User: How does a binder grip a surface where hydrophobic patches lie among acidic side chains and exposed loop backbone? My target is a bacterial ankyrin domain protein.

Target: MVKEIDYDLLIAIEESDVRKFQIALEKGANINGIVSEEYKKYGDFESSCGFTFLAVAAEMALYEIINAHHDKKGFDKEEYEKEYSDAFEIFNTLKALKPNENQEGCTSAKICIEGIAQTREMELYDDPYCYGYDEFDEEMSEDEWISEDPAIEYLKSFKFE

Starting minibinder: SEKRRERIQYAKEHVERALENIDPEEDPSVYSFLEEALEALTEMLEKNEKIGDPNVSRLLIKAIILAIDIEERRRAAQ

In silico complex, binder last:
Amino acid sequence: MVKEIDYDLLIAIEESDVRKFQIALEKGANINGIVSEEYKKYGDFESSCGFTFLAVAAEMALYEIINAHHDKKGFDKEEYEKEYSDAFEIFNTLKALKPNENQEGCTSAKICIEGIAQTREMELYDDPYCYGYDEFDEEMSEDEWISEDPAIEYLKSFKFE
Amino acid sequence: SEKRRERIQYAKEHVERALENIDPEEDPSVYSFLEEALEALTEMLEKNEKIGDPNVSRLLIKAIILAIDIEERRRAAQ
């Protein structure tokens, strides 16, 4: 059974609202929540059913990597993390609390990040010029510059358990 | 490019397999979403459309995530 405080936690994550996130945690919101249609009784939400709350936080922090530009210095993870600092604070805080990512019928943060990396790979094959690759190494094949994409390597660097 | 079509086709095949392995009565929301994703991927292949449309991007990422999850659960059950 879902509780209103668990809905509040979900919405705080979706909004990247650190204050609402902290308040929901202090009130005992379930960090092991899984997005479900039951939350609709408390209000609207945009997250996909089946996602763990950590997976929602991962999406909020990392989704924009799909379209991140590659330049001569590669992907600037520090600049990215600064731009999305509230989402990263929520994601890192929730991850540190070690929620259960192995629940039956859930989609984990690990799977969410793998999906983001796959989607970026497809975007890179679709239009590498929009992401800056053509500018830096004309001798590299598509397979080479996509396999060496720093943003995808950054996504793969996240470890769970 | 030819690699782009291969990647979209790969995603489509994963969604198709996920649909074969999920009971629509057990999780109708996930099933309905994967059907919508399958339609979008099929239209992209037929019309040679780019993934860069924001609405298509959101559908595609969620479909890929769910397909990977379903495949991992099936593999673990073996």

Expert: It has to cover the greasy patches while leaving polar groups with partners or water. All structures and binding effects here are computational predictions, not measurements.

User: What does E72->W do in helix 3?

Expert: E72 lies against target I111, near the like charge of E114. Computed binding goes down, so the start remains the baseline. No reliable bound arrangement emerges; tryptophan may be too bulky here.

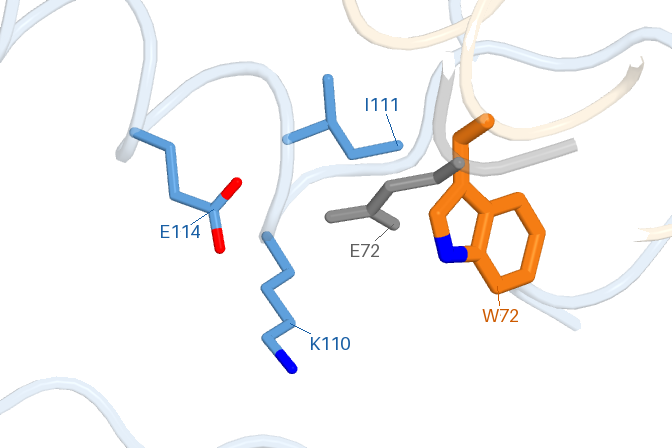
E72->W beside target I111 and E114, with the old side chain gray, the new one orange and target residues blue. These views use one predicted model apiece and draw its polar contacts as dashes; a bond that most other predictions lack is treated as absent in the text.

User: And I65->A + L66->H in that helix?

Expert: I65 contacts target F51, I111, C112 and G115, while L66 grazes T107. Computed binding goes up, making this the baseline. A65 retains target F51 and I111, and H66 meets F51 while hydrogen-bonding to the S47 and C49 backbone. A small residue beside a polar ring may fit better, though neither mutation is isolated.

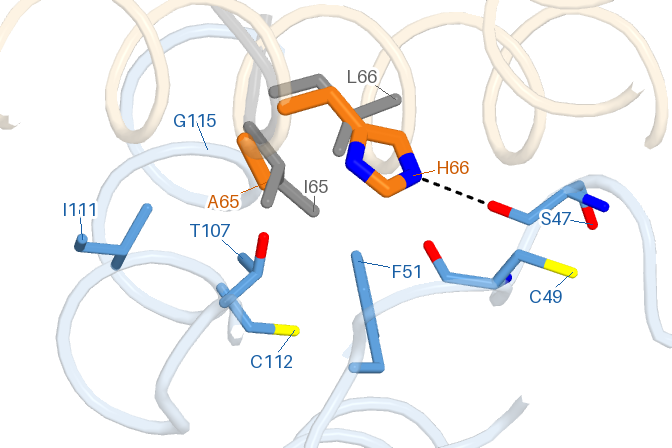
I65->A + L66->H near target S47, C49, F51 and I111.

User: What about I51->G + A65->L?

Expert: Loop residue I51 touches target M122 and E123; A65 touches F51 and I111. Computed binding goes down sharply, with no dependable placement. Leucine may crowd the interface, and glycine may loosen the loop.

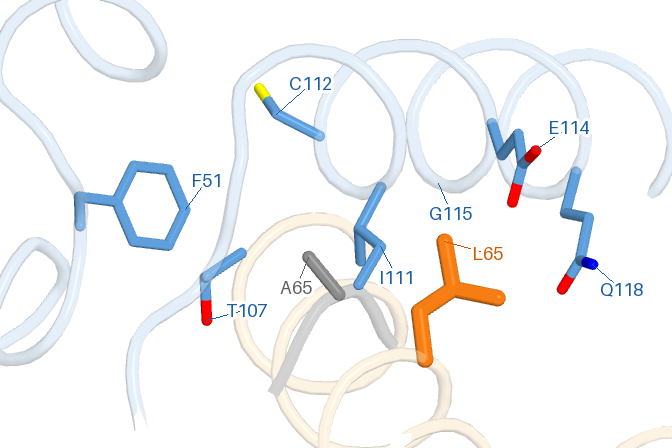
A65->L near target F51 and I111.

User: How does S57->A + R58->P fare?

Expert: In helix 3, S57 contacts target I66, while R58 forms a salt bridge with E59 and rests on Y63. This step sends computed binding down. A57 only brushes target I66, and P58 hardly reaches E59. Losing the charge pair probably hurts, and proline may distort the helix.

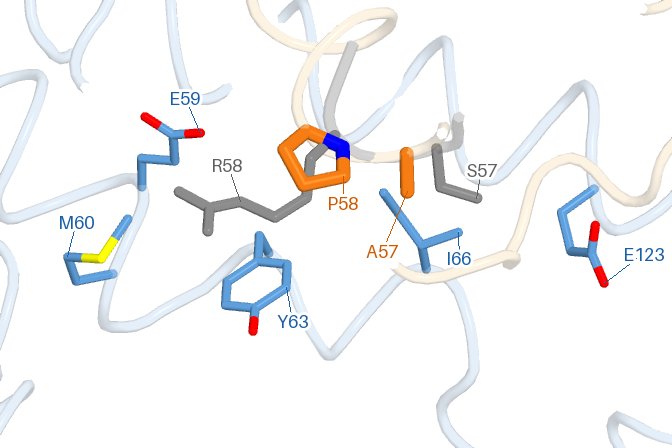
S57->A + R58->P beside target E59, Y63 and I66.

User: What happens with R7->H in helix 1?

Expert: R7 lies along target E121 and Y125, salt-bridging to the glutamate. Computed binding goes down. Histidine keeps only Y125, presumably being too short and too weakly charged to hold E121.

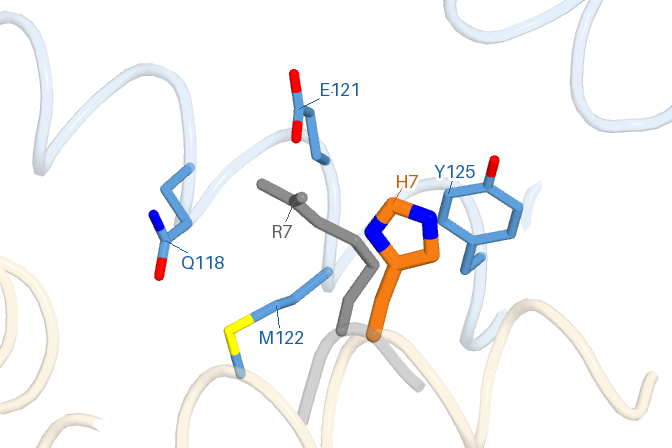
R7->H near target E121 and Y125.

User: Consider S29->R + I64->W + H66->N.

Expert: S29 in helix 2 hydrogen-bonds to target E37, I64 in helix 3 covers G115 and Q118, and H66 engages F51 and nearby backbone. Computed binding goes far down. Without a credible complex, crowding by the larger residues is only a guess.

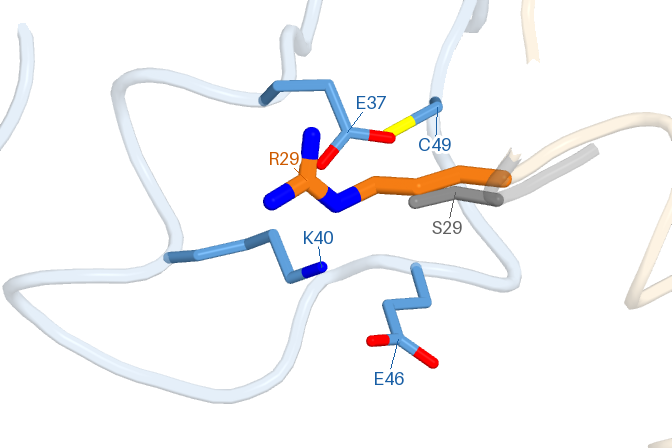
S29->R, laid onto the earlier design's pose, near target E37, K40 and E46.

User: And R4->M + S29->L + R58->F?

Expert: R4 in helix 1 touches target Y125 and pairs with D126; S29 bonds to target E37, and R58 to E59. Computed binding goes down steeply, and the placement is uncertain. Each mutation removes a partner for a target acid, a plausible shared cost.

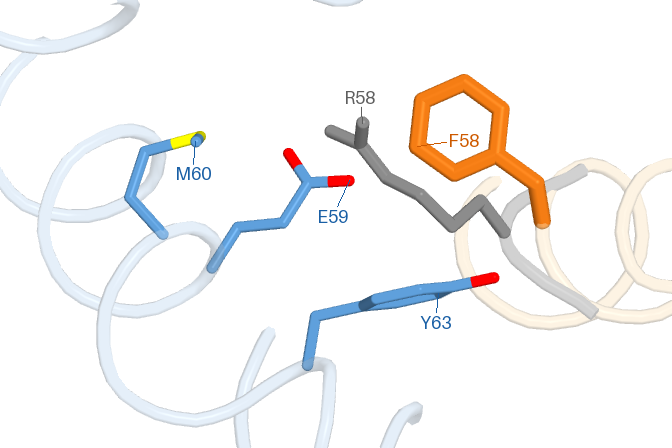
R58->F beside target E59, M60 and Y63.

User: What does R7->E do?

Expert: It replaces the arginine contacting target E121 and Y125. Down goes computed binding. E7 still touches Y125 but puts a negative charge near E121, suggesting repulsion.

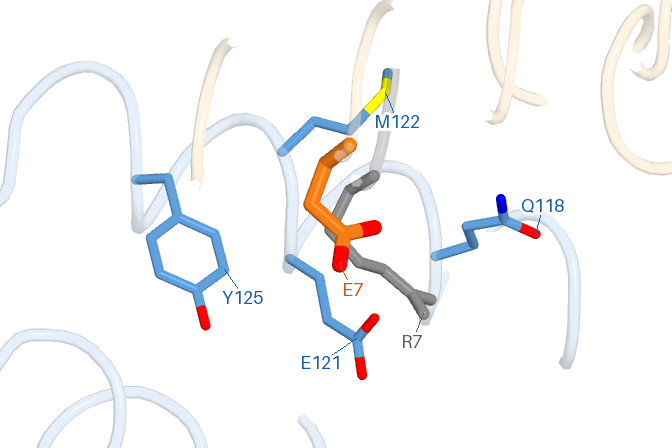
R7->E near target E121 and Y125.

User: How about S29->F + I68->L?

Expert: S29 bonds to target E37, and I68 in helix 3 sits against I111 and E114. The pair takes computed binding down. F29 touches E37 without hydrogen bonds, and L68 merely skims the target. Both polarity and shape may matter.

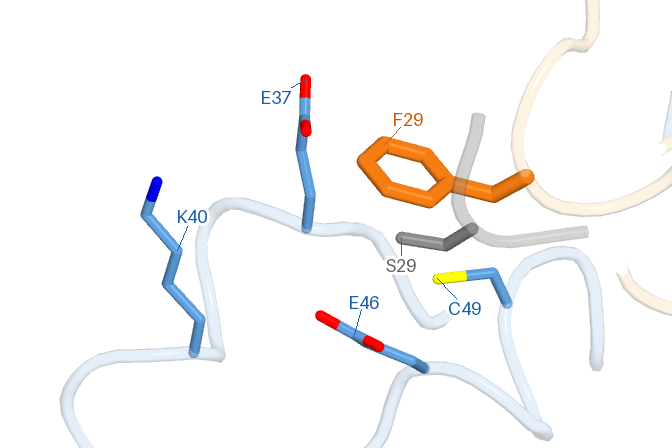
S29->F near target E37 and C49.

User: And S57->F + R58->V + A65->Q?

Expert: S57 meets target I66, R58 meets E59 and Y63, and A65 meets F51 and I111. Computed binding goes down a long way, leaving no trustworthy arrangement. Valine cannot make the salt bridge, and glutamine may fit the hydrophobic patch poorly.

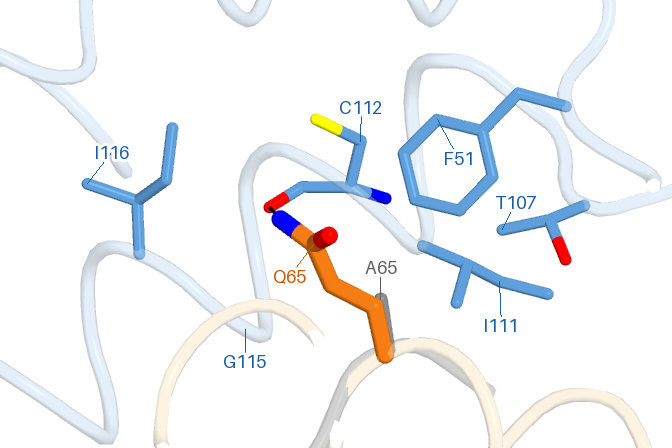
A65->Q among target F51, I111 and C112.

User: What follows from R7->H + A65->I + H66->V?

Expert: R7 holds target E121 and Y125, A65 touches F51 and I111, and H66 bonds to the S47 and C49 backbone. Computed binding goes down heavily, and no convincing complex forms. Valine's side chain cannot hydrogen-bond, which may compound the cost already seen with H7.

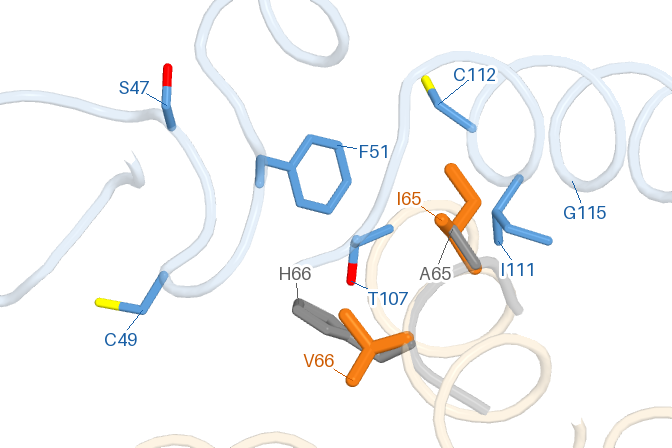
A65->I + H66->V near target S47, C49, F51 and I111.

User: What about H66->F alone?

Expert: H66 combines those backbone bonds with contact to target F51. With phenylalanine, computed binding goes down. F66 lies against target F51 and T107 but loses the bonds, suggesting that histidine's nitrogens matter beyond its ring shape.

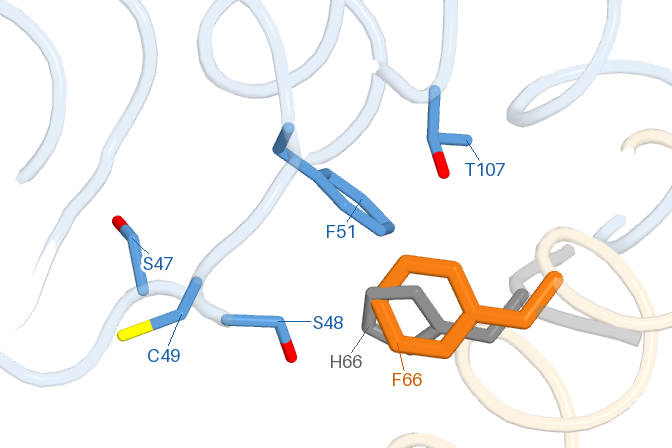
H66->F beside target S47, C49, F51 and T107.

User: And I61->H in helix 3?

Expert: I61 nestles among target Y63, I66, I116 and T119. Computed binding goes up, and H61 joins the baseline. It keeps those neighbours and adds hydrogen bonds to target E59 and, through backbone, T119. Histidine seems suited to this border between greasy and acidic surface.

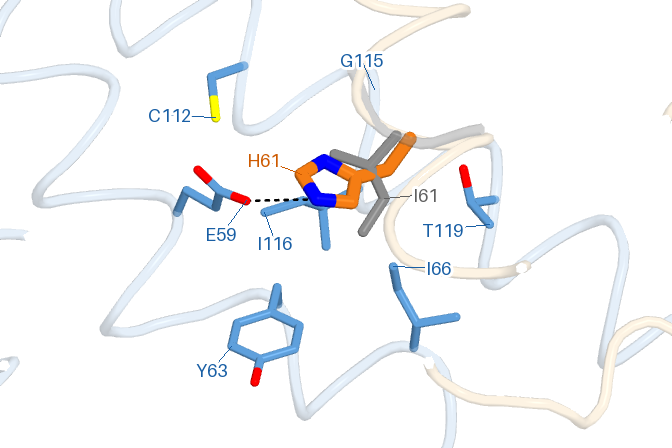
I61->H among target E59, Y63, I66, I116 and T119.

User: How does R7->L + D27->K + F33->I fare?

Expert: R7 pairs with target E121 and touches Y125, loop residue D27 has no stable partner, and F33 in helix 2 contacts target S47. Computed binding goes up strongly, and all three mutations enter the baseline. L7 covers target E121, M122 and Y125, K27 grazes G105, and I33 makes no lasting contact. Binder H66 also gains contacts with target C49, G50 and T107. Leucine's packing may outweigh the lost salt bridge, and lysine may suit the acidic target, but their contributions cannot be separated.

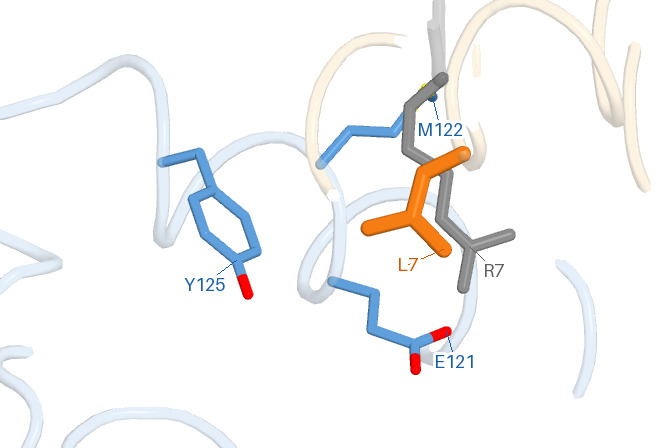
R7->L against target E121, M122 and Y125.

User: What about H66->N + I68->L?

Expert: H66 now bonds to target T107 and the C49 backbone while touching G50 and F51; I68 contacts I111 and E114. This step drives computed binding far down. N66 bonds only to target S48, and L68 makes glancing contacts. Losing the ring and changing the branching probably loosen helix 3's fit.

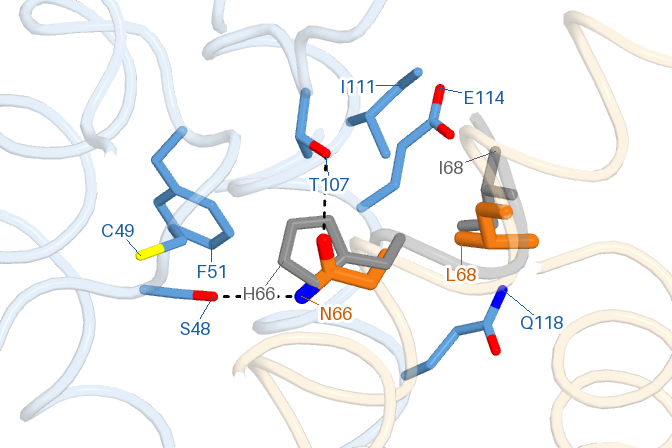
H66->N + I68->L near target S48, F51, T107 and I111.

User: And L7->A + R73->V?

Expert: L7 covers target E121, M122 and Y125, while R73 in helix 3 bonds to the backbone of target Q103 and C106. Computed binding goes down markedly. A7 scarcely reaches M122, and V73 has no consistent contact. Both replacements appear too short, and valine lacks arginine's hydrogen-bond donors.

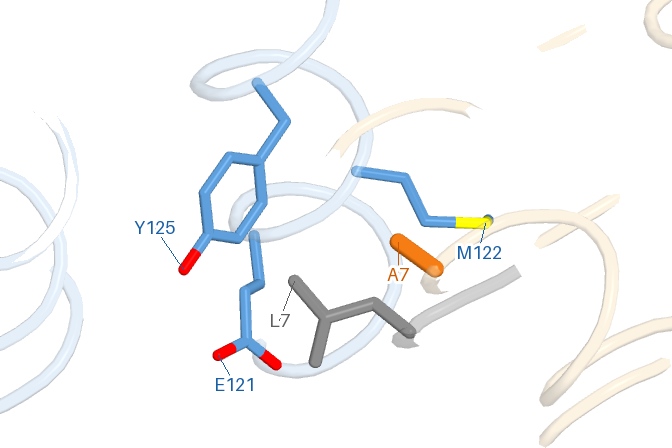
L7->A near target E121, M122 and Y125.

User: Which design ranks highest overall?

Expert: The baseline carrying R7->L + D27->K + F33->I + I61->H + I65->A + L66->H. Its predicted binding is far above the start's, with a confidently modelled interface.

Sequence: SEKRRELIQYAKEHVERALENIDPEEKPSVYSILEEALEALTEMLEKNEKIGDPNVSRLLHKAIAHAIDIEERRRAAQ

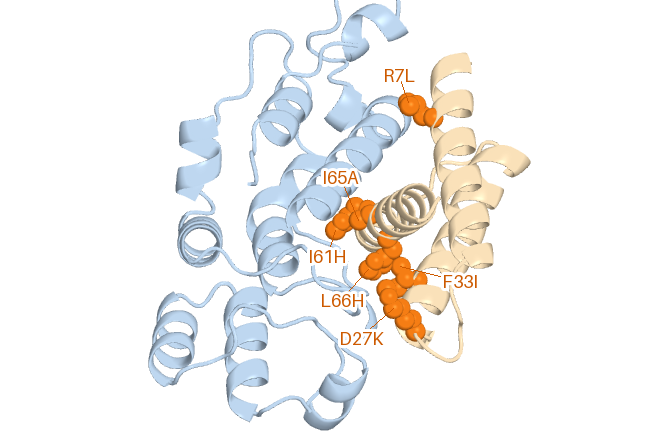
The final complex, target pale blue and binder pale orange, with side chains that differ from the start as orange spheres.

User: What does this target want from a binder?

Expert: The predictions favor an interface carried by helix 3, with histidines at 61 and 66 that both pack and hydrogen-bond. Small A65 faces target F51 and I111, with binder I64 and I68 packing alongside. On helix 1, they favor leucine at 7, long enough to span target E121, M122 and Y125. Polar partners surround this core: binder R4 for target D126, S29 for E37, K62 for E59, and R73 for loop backbone.

They disfavor tryptophan at 72, glutamate or histidine at 7, and phenylalanine at 66. Combined mutations also argue, less directly, against bulk at 65, leucine at 68, and removing the polar side chains at 29, 58 and 73.